Variants of an antibody Fv against a KTSC domain-containing protein

Target, a KTSC domain-containing protein from the Sinorhizobium/Ensifer group: MRILRSSAILDSSAIHEVRYDVPRRTLSVWFLGNRRPYHYLDVPEEVYEELLHADSAGNYFNRHIRHHYGFLH

Starting Fv (heavy chain H:, light chain L:, each numbered sequentially): VH: QVQLVQSGAEVKKPGSSVKVSCKASGGTLSGLGVHWVRQAPGQGLEWMGIIHVKSGVAYYNQRFKGRVTITADESTSTAYMELSSLRSEDTAVYYCARGGYDYETGEWYYVWGQGTLVTVSS VL: DIVMTQTPLSLSVTPGQPASISCRSSQSLLLDPGLNLLHWYLQKPGQSPQLLIYEASNRFSGVPDRFSGSGSGTDFTLKISRVEAEDVGVYYCMQDLLLPLTFGQGTKLEIK

Co-folded model of the target and the binder:
Amino acid sequence: MRILRSSAILDSSAIHEVRYDVPRRTLSVWFLGNRRPYHYLDVPEEVYEELLHADSAGNYFNRHIRHHYGFLH
Amino acid sequence: QVQLVQSGAEVKKPGSSVKVSCKASGGTLSGLGVHWVRQAPGQGLEWMGIIHVKSGVAYYNQRFKGRVTITADESTSTAYMELSSLRSEDTAVYYCARGGYDYETGEWYYVWGQGTLVTVSS
Amino acid sequence: DIVMTQTPLSLSVTPGQPASISCRSSQSLLLDPGLNLLHWYLQKPGQSPQLLIYEASNRFSGVPDRFSGSGSGTDFTLKISRVEAEDVGVYYCMQDLLLPLTFGQGTKLEIK
Repeated sequence: MRILRSSAILDSSAIHEVRYDVPRRTLSVWFLGNRRPYHYLDVPEEVYEELLHADSAGNYFNRHIRHHYGFLH
Repeated sequence: QVQLVQSGAEVKKPGSSVKVSCKASGGTLSGLGVHWVRQAPGQGLEWMGIIHVKSGVAYYNQRFKGRVTITADESTSTAYMELSSLRSEDTAVYYCARGGYDYETGEWYYVWGQGTLVTVSS
Repeated sequence: DIVMTQTPLSLSVTPGQPASISCRSSQSLLLDPGLNLLHWYLQKPGQSPQLLIYEASNRFSGVPDRFSGSGSGTDFTLKISRVEAEDVGVYYCMQDLLLPLTFGQGTKLEIK
């Protein structure tokens, strides 16, 4: 059975939680203290998986996601 | 090396609209975001919004509340910012800027256009 | 919105002397340990802003080593070890942790 949605609590100074919607290819990022997430669009599932396994999730996000995908907020 | 070249200065009347262009030369805008920042005479910098050129998705500073529209044409490597319902307070230099981390080279890539003066006067 | 507060707003320096500019944010700019999303720009007279320091302490390519950045969390400092005539302009800190992106008010550096 394929997981259609996934979430993780991150050990980052500013990123609290991420969720990934596989059918929509949408990565949702909650910054610490913020109720509204940033929804990054057309993010490949493999990029989400790399974020989860990165030594520094915040650094990975900053280098590979933040500037490379459109988003809603 | 990429350069951002903006359209020329404009003089506008209150209530009208202005559309400023920002064209990449020596490269492309695809794959990264293009920001718009303005600076009123003698004042600081104010962020207006961003567009991700490939997806066409834009996000706006709520201070401009529906008066700003940011678009892009990937085929011409050109981004546009349109500000409507102009007021004298909108007199400013408007900059486009492109930044981000290039993971192929491991370097930050930051470039600003030369700025476009928009003067709003009756 | 994250408020960025610079001090001083104006600075007059004798050539060859050091200068120091402070930037404070209304909330922490730390994305990860050691990763602060705080950047410093210089706008020389009649020019577009140019990046000096990114992520609090990293000198951008081509920026002289007399410029250095430090700080973490909410308190950051830009230092110029020996001010030169070409350093005249307005210095801005900027954060890109959260939208809208916000700038400090600017610090105008002049030569005495």

All structures and binding effects described here were computed rather than measured, and would need testing in the laboratory.

(1) Swapped into the starting design, the L:p.Leu98Phe change was predicted to impair binding. This CDR-L3 leucine had rested against target Phe31 and Tyr38. The mutant could not be placed reliably on the target, so its contacts were unknown, but a rigid ring may have fitted less well than leucine against the two aromatics.

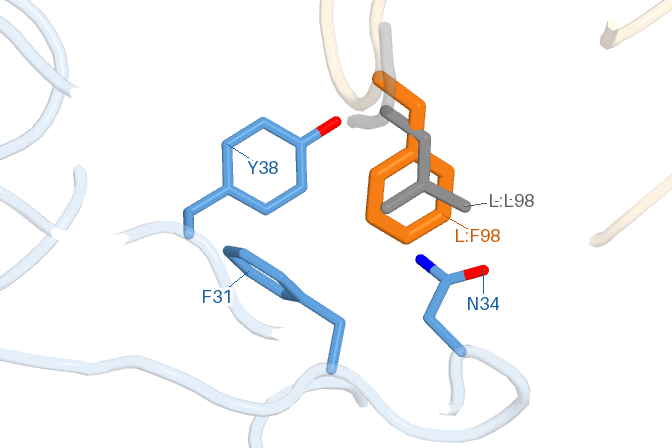
L:p.Leu98Phe near target Phe31, Asn34 and Tyr38, with the old side chain gray, the new one orange and target residues blue. Dashes in these pictures mark polar contacts in a single prediction; the text counts only contacts that most of the models share.

(2) It seemed from the prediction that L:p.Leu31Val, placed in the starting design, was unfavorable to binding. In CDR-L1, the leucine had made backbone hydrogen bonds to target Ser12, Ser13 and Ala14 while lying against Ile15, Gly58 and Asn62. No dependable structure emerged for valine, which, being shorter and β-branched, perhaps could not satisfy both sets of contacts.

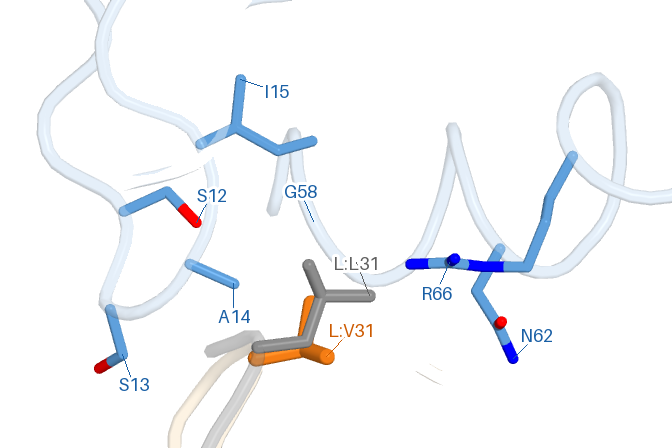
L:p.Leu31Val beside target Ser12 to Ile15, Gly58 and Asn62.

(3) The H:p.Tyr59Arg mutant showed poorer predicted binding. The CDR-H2 tyrosine had leaned on target Phe71 and His73, whereas the position of the arginine remained uncertain. A flexible, charged chain was presumably a poor substitute for a ring on this aromatic surface.

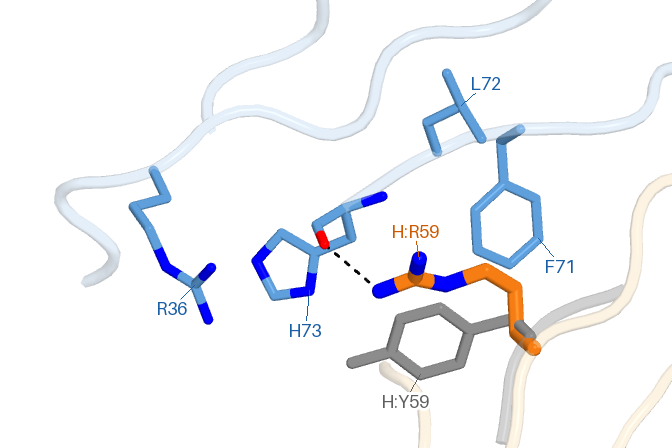
H:p.Tyr59Arg with target Arg36, Phe71, Leu72 and His73.

(4) Introduced into the current lead, still the starting design, H:p.His52Tyr weakened computed binding. This CDR-H2 histidine had lain along target His68, Tyr69 and Gly70, hydrogen-bonding to the backbone of His68 and Gly70. The mutant gave no trustworthy complex, but the longer tyrosine probably could not put a polar atom where the imidazole had held one.

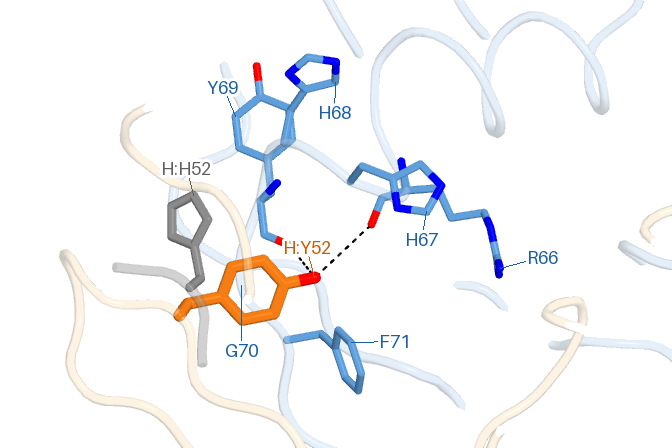
H:p.His52Tyr alongside the target stretch from Arg66 to Phe71.

(5) In the model, L:p.Asp32Leu appeared strongly unfavorable to binding. The CDR-L1 aspartate had hydrogen-bonded to target Ser12 and Ser56 and to the backbone of Gly58 and Asn59. Although the new binding mode was unresolved, leucine has no side-chain acceptor and would likely have left these hydroxyl and amide groups without a partner.

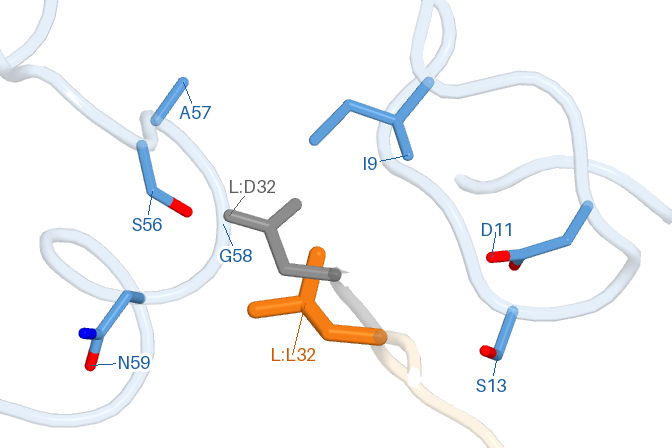
L:p.Asp32Leu near target Ser13 and Ser56 to Asn59.

(6) The L:p.Asp32Tyr mutant was expected to bind less well than the current lead. Again, no reliable arrangement was found. Tyrosine retained a polar group, but one hydroxyl on a bulky ring apparently could not replace a compact carboxylate among the target serines and backbone amides.

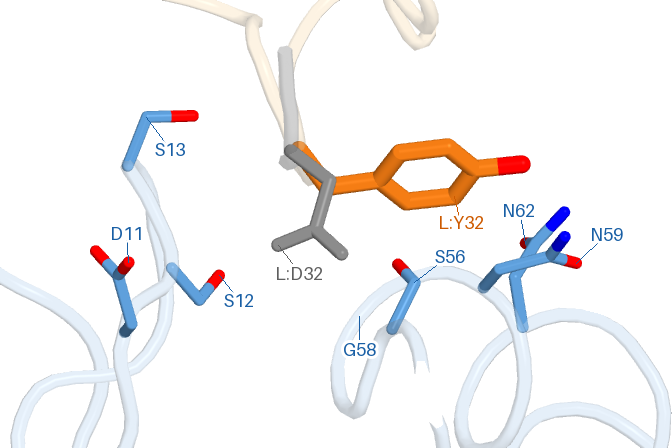
L:p.Asp32Tyr near target Ser12, Ser13, Ser56, Gly58 and Asn59.

(7) Swapped into the current lead, L:p.Leu99Pro boosted predicted binding and was carried forward. Proline preserved the packing of this CDR-L3 position against target Tyr38 and Phe71 but gave up a backbone hydrogen bond to Tyr38. Elsewhere, H:Leu32 came against target His68, and H:His52 lost its bond to target Gly70. These exchanges did not clearly explain the gain, which may have come from a stiffer loop.

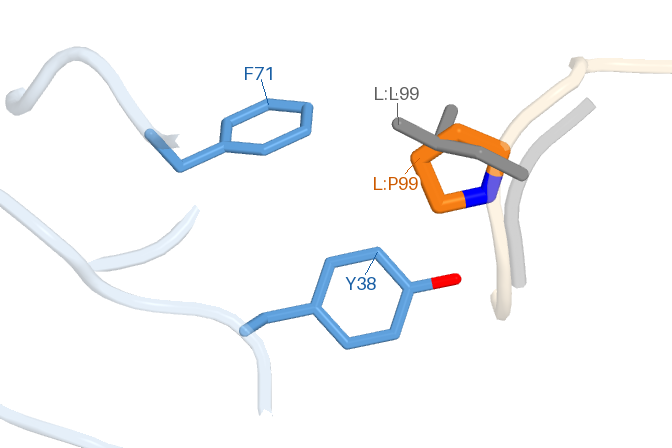
L:p.Leu99Pro with target Tyr38 and Phe71.

(8) The calculations suggested that H:p.Gly100Glu, placed in the new lead, was unfavorable to binding. The CDR-H3 glycine had only grazed target His67, and glutamate found no lasting partner. L:Asp96 gained a salt bridge to target Arg66, but hydrogen bonds from H:Gly31 to target His68 and from L:Asp32 to target Ser12 disappeared, as did the packing of H:Tyr103 against target His64. The added side chain may have shifted how the Fv sat.

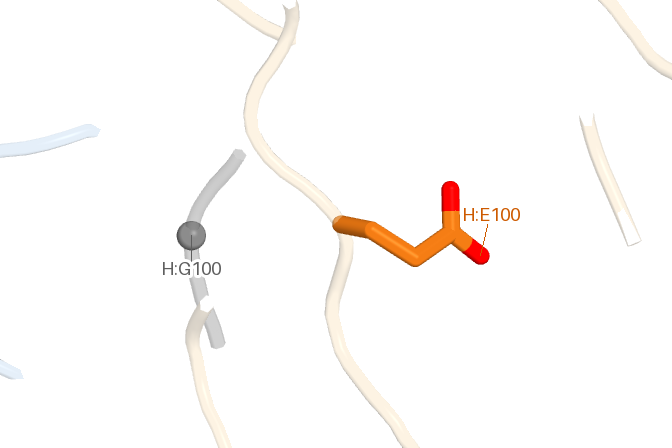
H:p.Gly100Glu, with the old binder laid onto the new pose and no target residue near enough to draw.

(9) The H:p.Gly99Trp + L:p.Leu97Phe mutant showed better predicted binding and became the current lead. In CDR-H3, tryptophan merely brushed target His67, as glycine had. In CDR-L3, phenylalanine kept the backbone hydrogen bond to target Arg66 and added packing against Ala14, which the leucine had lacked in the preceding lead. L:Asp32 also gained a bond to the backbone of target Ser13. The larger residues may have filled space better, but neither could be credited alone.

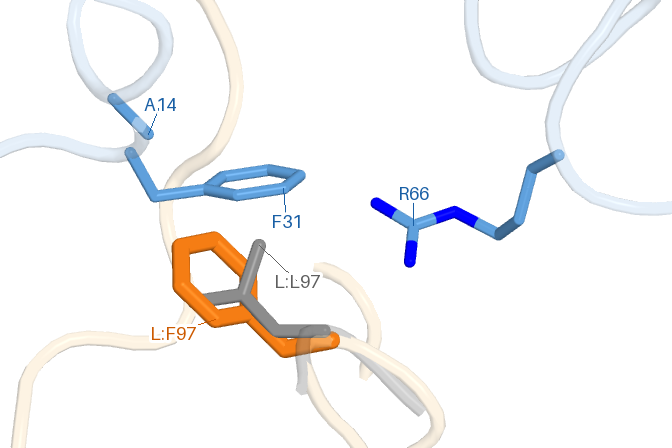
L:p.Leu97Phe with target Ala14, Phe31 and Arg66.

(10) Added to the current lead, L:p.Asp96Glu improved computed binding and was retained. Both acids made a backbone hydrogen bond from CDR-L3 to target Arg66, but glutamate also lay against Arg66 and His67 and hydrogen-bonded to His67. Its extra methylene plausibly supplied the reach. CDR-L1 rearranged too: L:Leu31 lost its bonds to target Ser12 and Ser13 but met Phe31, while L:Asp32 replaced L:Leu30 against target Ser13.

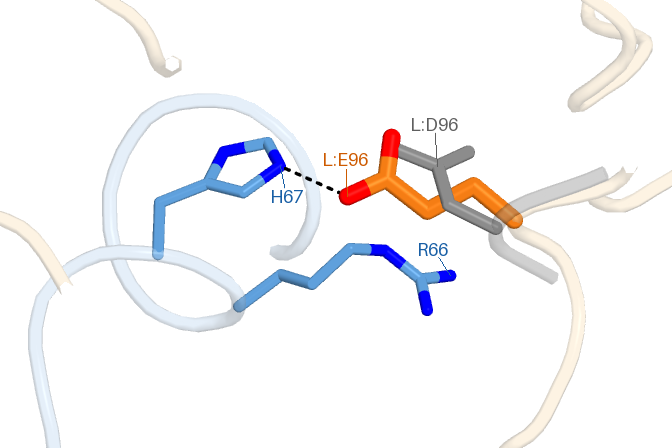
L:p.Asp96Glu with target Arg66 and His67.

(11) It seemed that H:p.Trp108Tyr was of little consequence for predicted binding, and the lead kept tryptophan. This CDR-H3 indole had contacted target Arg63 and His67, while the smaller tyrosine made no persistent contact. L:Leu37 reached target Arg66, but contacts elsewhere with target His64, Ala57 and Gly58 lapsed. The tryptophan's packing was apparently dispensable or compensated for.

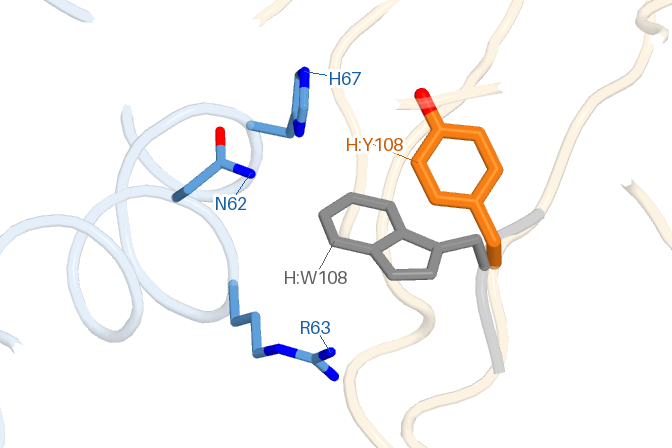
H:p.Trp108Tyr near target Asn62, Arg63 and His67.

(12) The H:p.Tyr59Thr + L:p.Leu98Asn mutant showed poorer modelled binding. Threonine stayed against target Phe71 and bonded to its backbone, but no longer reached His73. Asparagine kept contact with target Tyr38 and lost Phe31, which L:Phe97 picked up. Small polar residues probably covered these aromatic patches less well, although the cost could not be divided between the two changes.

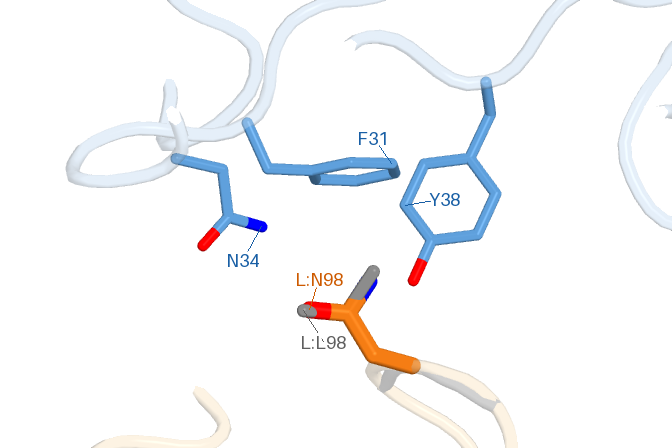
L:p.Leu98Asn with target Phe31, Asn34 and Tyr38.

(13) Swapped into the current lead, H:p.Tyr103Trp left predicted binding about the same and was not adopted. Both CDR-H3 rings rested on target His64 and His68. Tryptophan exchanged a hydrogen bond to the backbone of target His64 for bonds to the Arg63 backbone and both histidines. The extra bonds brought no evident benefit, perhaps because they only replaced bonds to water.

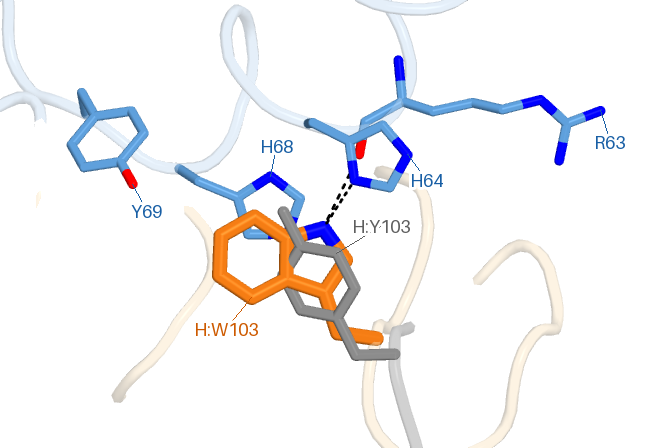
H:p.Tyr103Trp with target Arg63, His64, His68 and Tyr69.

(14) When modelled in the current lead, H:p.Leu32Asn + L:p.Phe97Leu appeared unfavorable to binding. In CDR-H1, asparagine remained against target His67 but traded packing on His68 for a hydrogen bond. The restored CDR-L3 leucine kept phenylalanine's contacts with target Ala14 and Arg66, while CDR-L1 returned to its earlier contacts around target Ser12 and Ser13. Reduced nonpolar bulk at either site might have been responsible, but the contacts did not settle the cause.

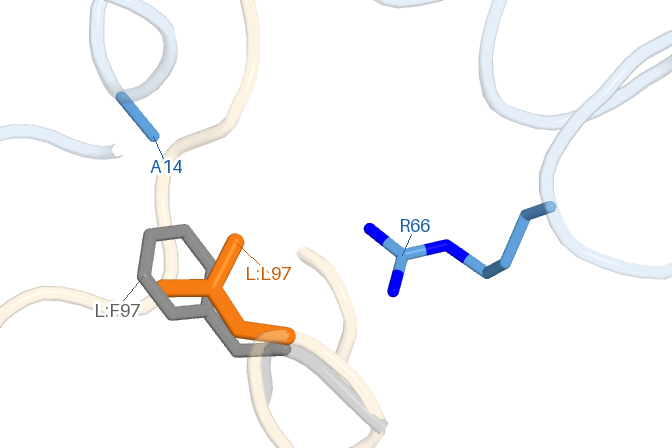
L:p.Phe97Leu with target Ala14 and Arg66.

(15) The H:p.Tyr103Phe mutant showed essentially unchanged computed binding, so tyrosine stayed. Phenylalanine lost the hydrogen bond to the backbone of target His64, yet still lay against His64 and His68 and also touched Arg63. Together with mutant 13, this suggested that ring packing sufficed here, with or without hydrogen bonds.

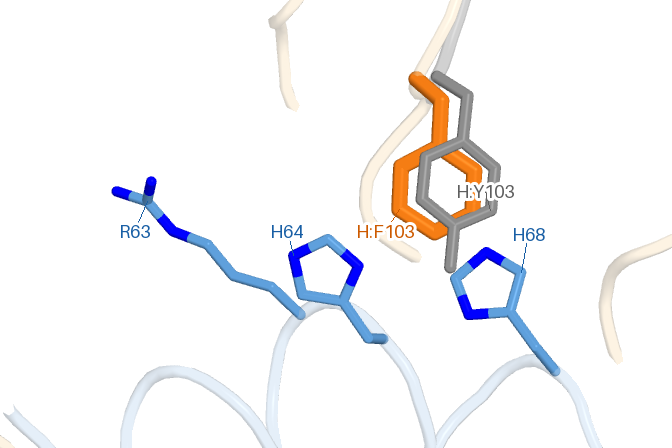
H:p.Tyr103Phe with target Arg63, His64 and His68.

(16) Placed in the current lead, H:p.Leu32Thr did not appreciably alter predicted binding and was not kept. Threonine held the contact with target His67 and gave up that with His68. Loss of this packing alone was therefore unlikely to explain mutant 14, although asparagine could have carried a cost of its own.

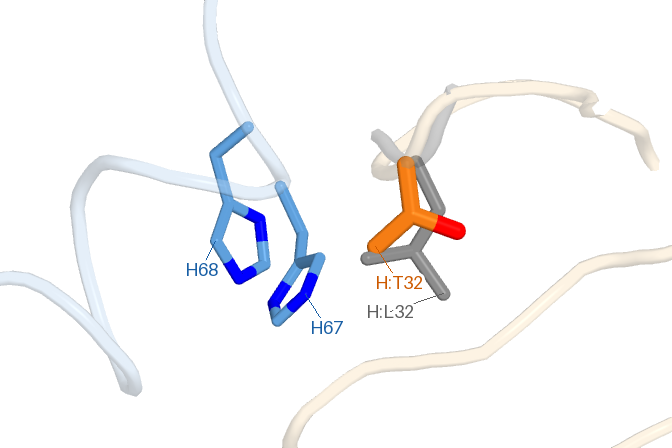
H:p.Leu32Thr with target His67 and His68.

The best design overall was mutant 10, which carried H:p.Gly99Trp + L:p.Asp96Glu + L:p.Leu97Phe + L:p.Leu99Pro. Its predicted binding was far better than that of the starting Fv, and its interface was modelled with confidence.

Its sequence: VH: QVQLVQSGAEVKKPGSSVKVSCKASGGTLSGLGVHWVRQAPGQGLEWMGIIHVKSGVAYYNQRFKGRVTITADESTSTAYMELSSLRSEDTAVYYCARWGYDYETGEWYYVWGQGTLVTVSS VL: DIVMTQTPLSLSVTPGQPASISCRSSQSLLLDPGLNLLHWYLQKPGQSPQLLIYEASNRFSGVPDRFSGSGSGTDFTLKISRVEAEDVGVYYCMQEFLPPLTFGQGTKLEIK

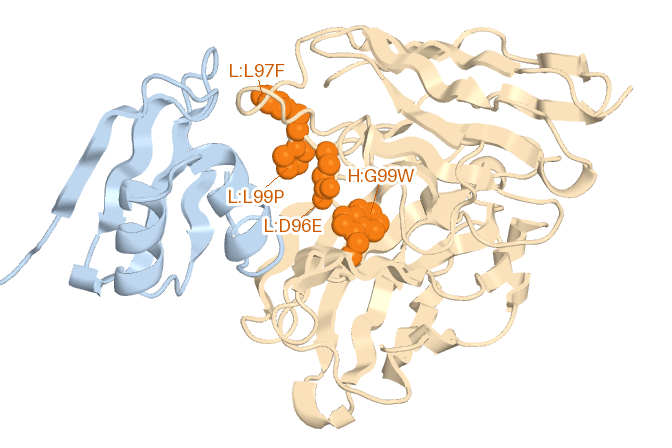
The whole final complex, with the target pale blue, the binder pale orange and side chains that differ from the start as orange spheres.

For this target, the predictions favored a compact hydrogen-bond acceptor, L:Asp32, among the target serines and the backbone around Gly58, with L:Leu31 packed alongside. They favored the longer acid L:Glu96 at target Arg66 and His67, and H:His52 along target His68 to Gly70. The target's aromatic surface at Phe31, Tyr38 and Phe71 was best served by L:Leu98, L:Pro99 and H:Tyr59, while the bulky H:Trp99 and L:Phe97 were supported only as a pair.

There was latitude at H:Tyr103, where all three aromatics fared alike, and for tyrosine at H:Trp108 or threonine at H:Leu32. The predictions argued against glutamate at H:Gly100, larger rings at H:His52 or L:Leu98, the shorter valine at L:Leu31, charged or small polar residues on the aromatic patches and, most strongly, a nonpolar side chain in place of L:Asp32.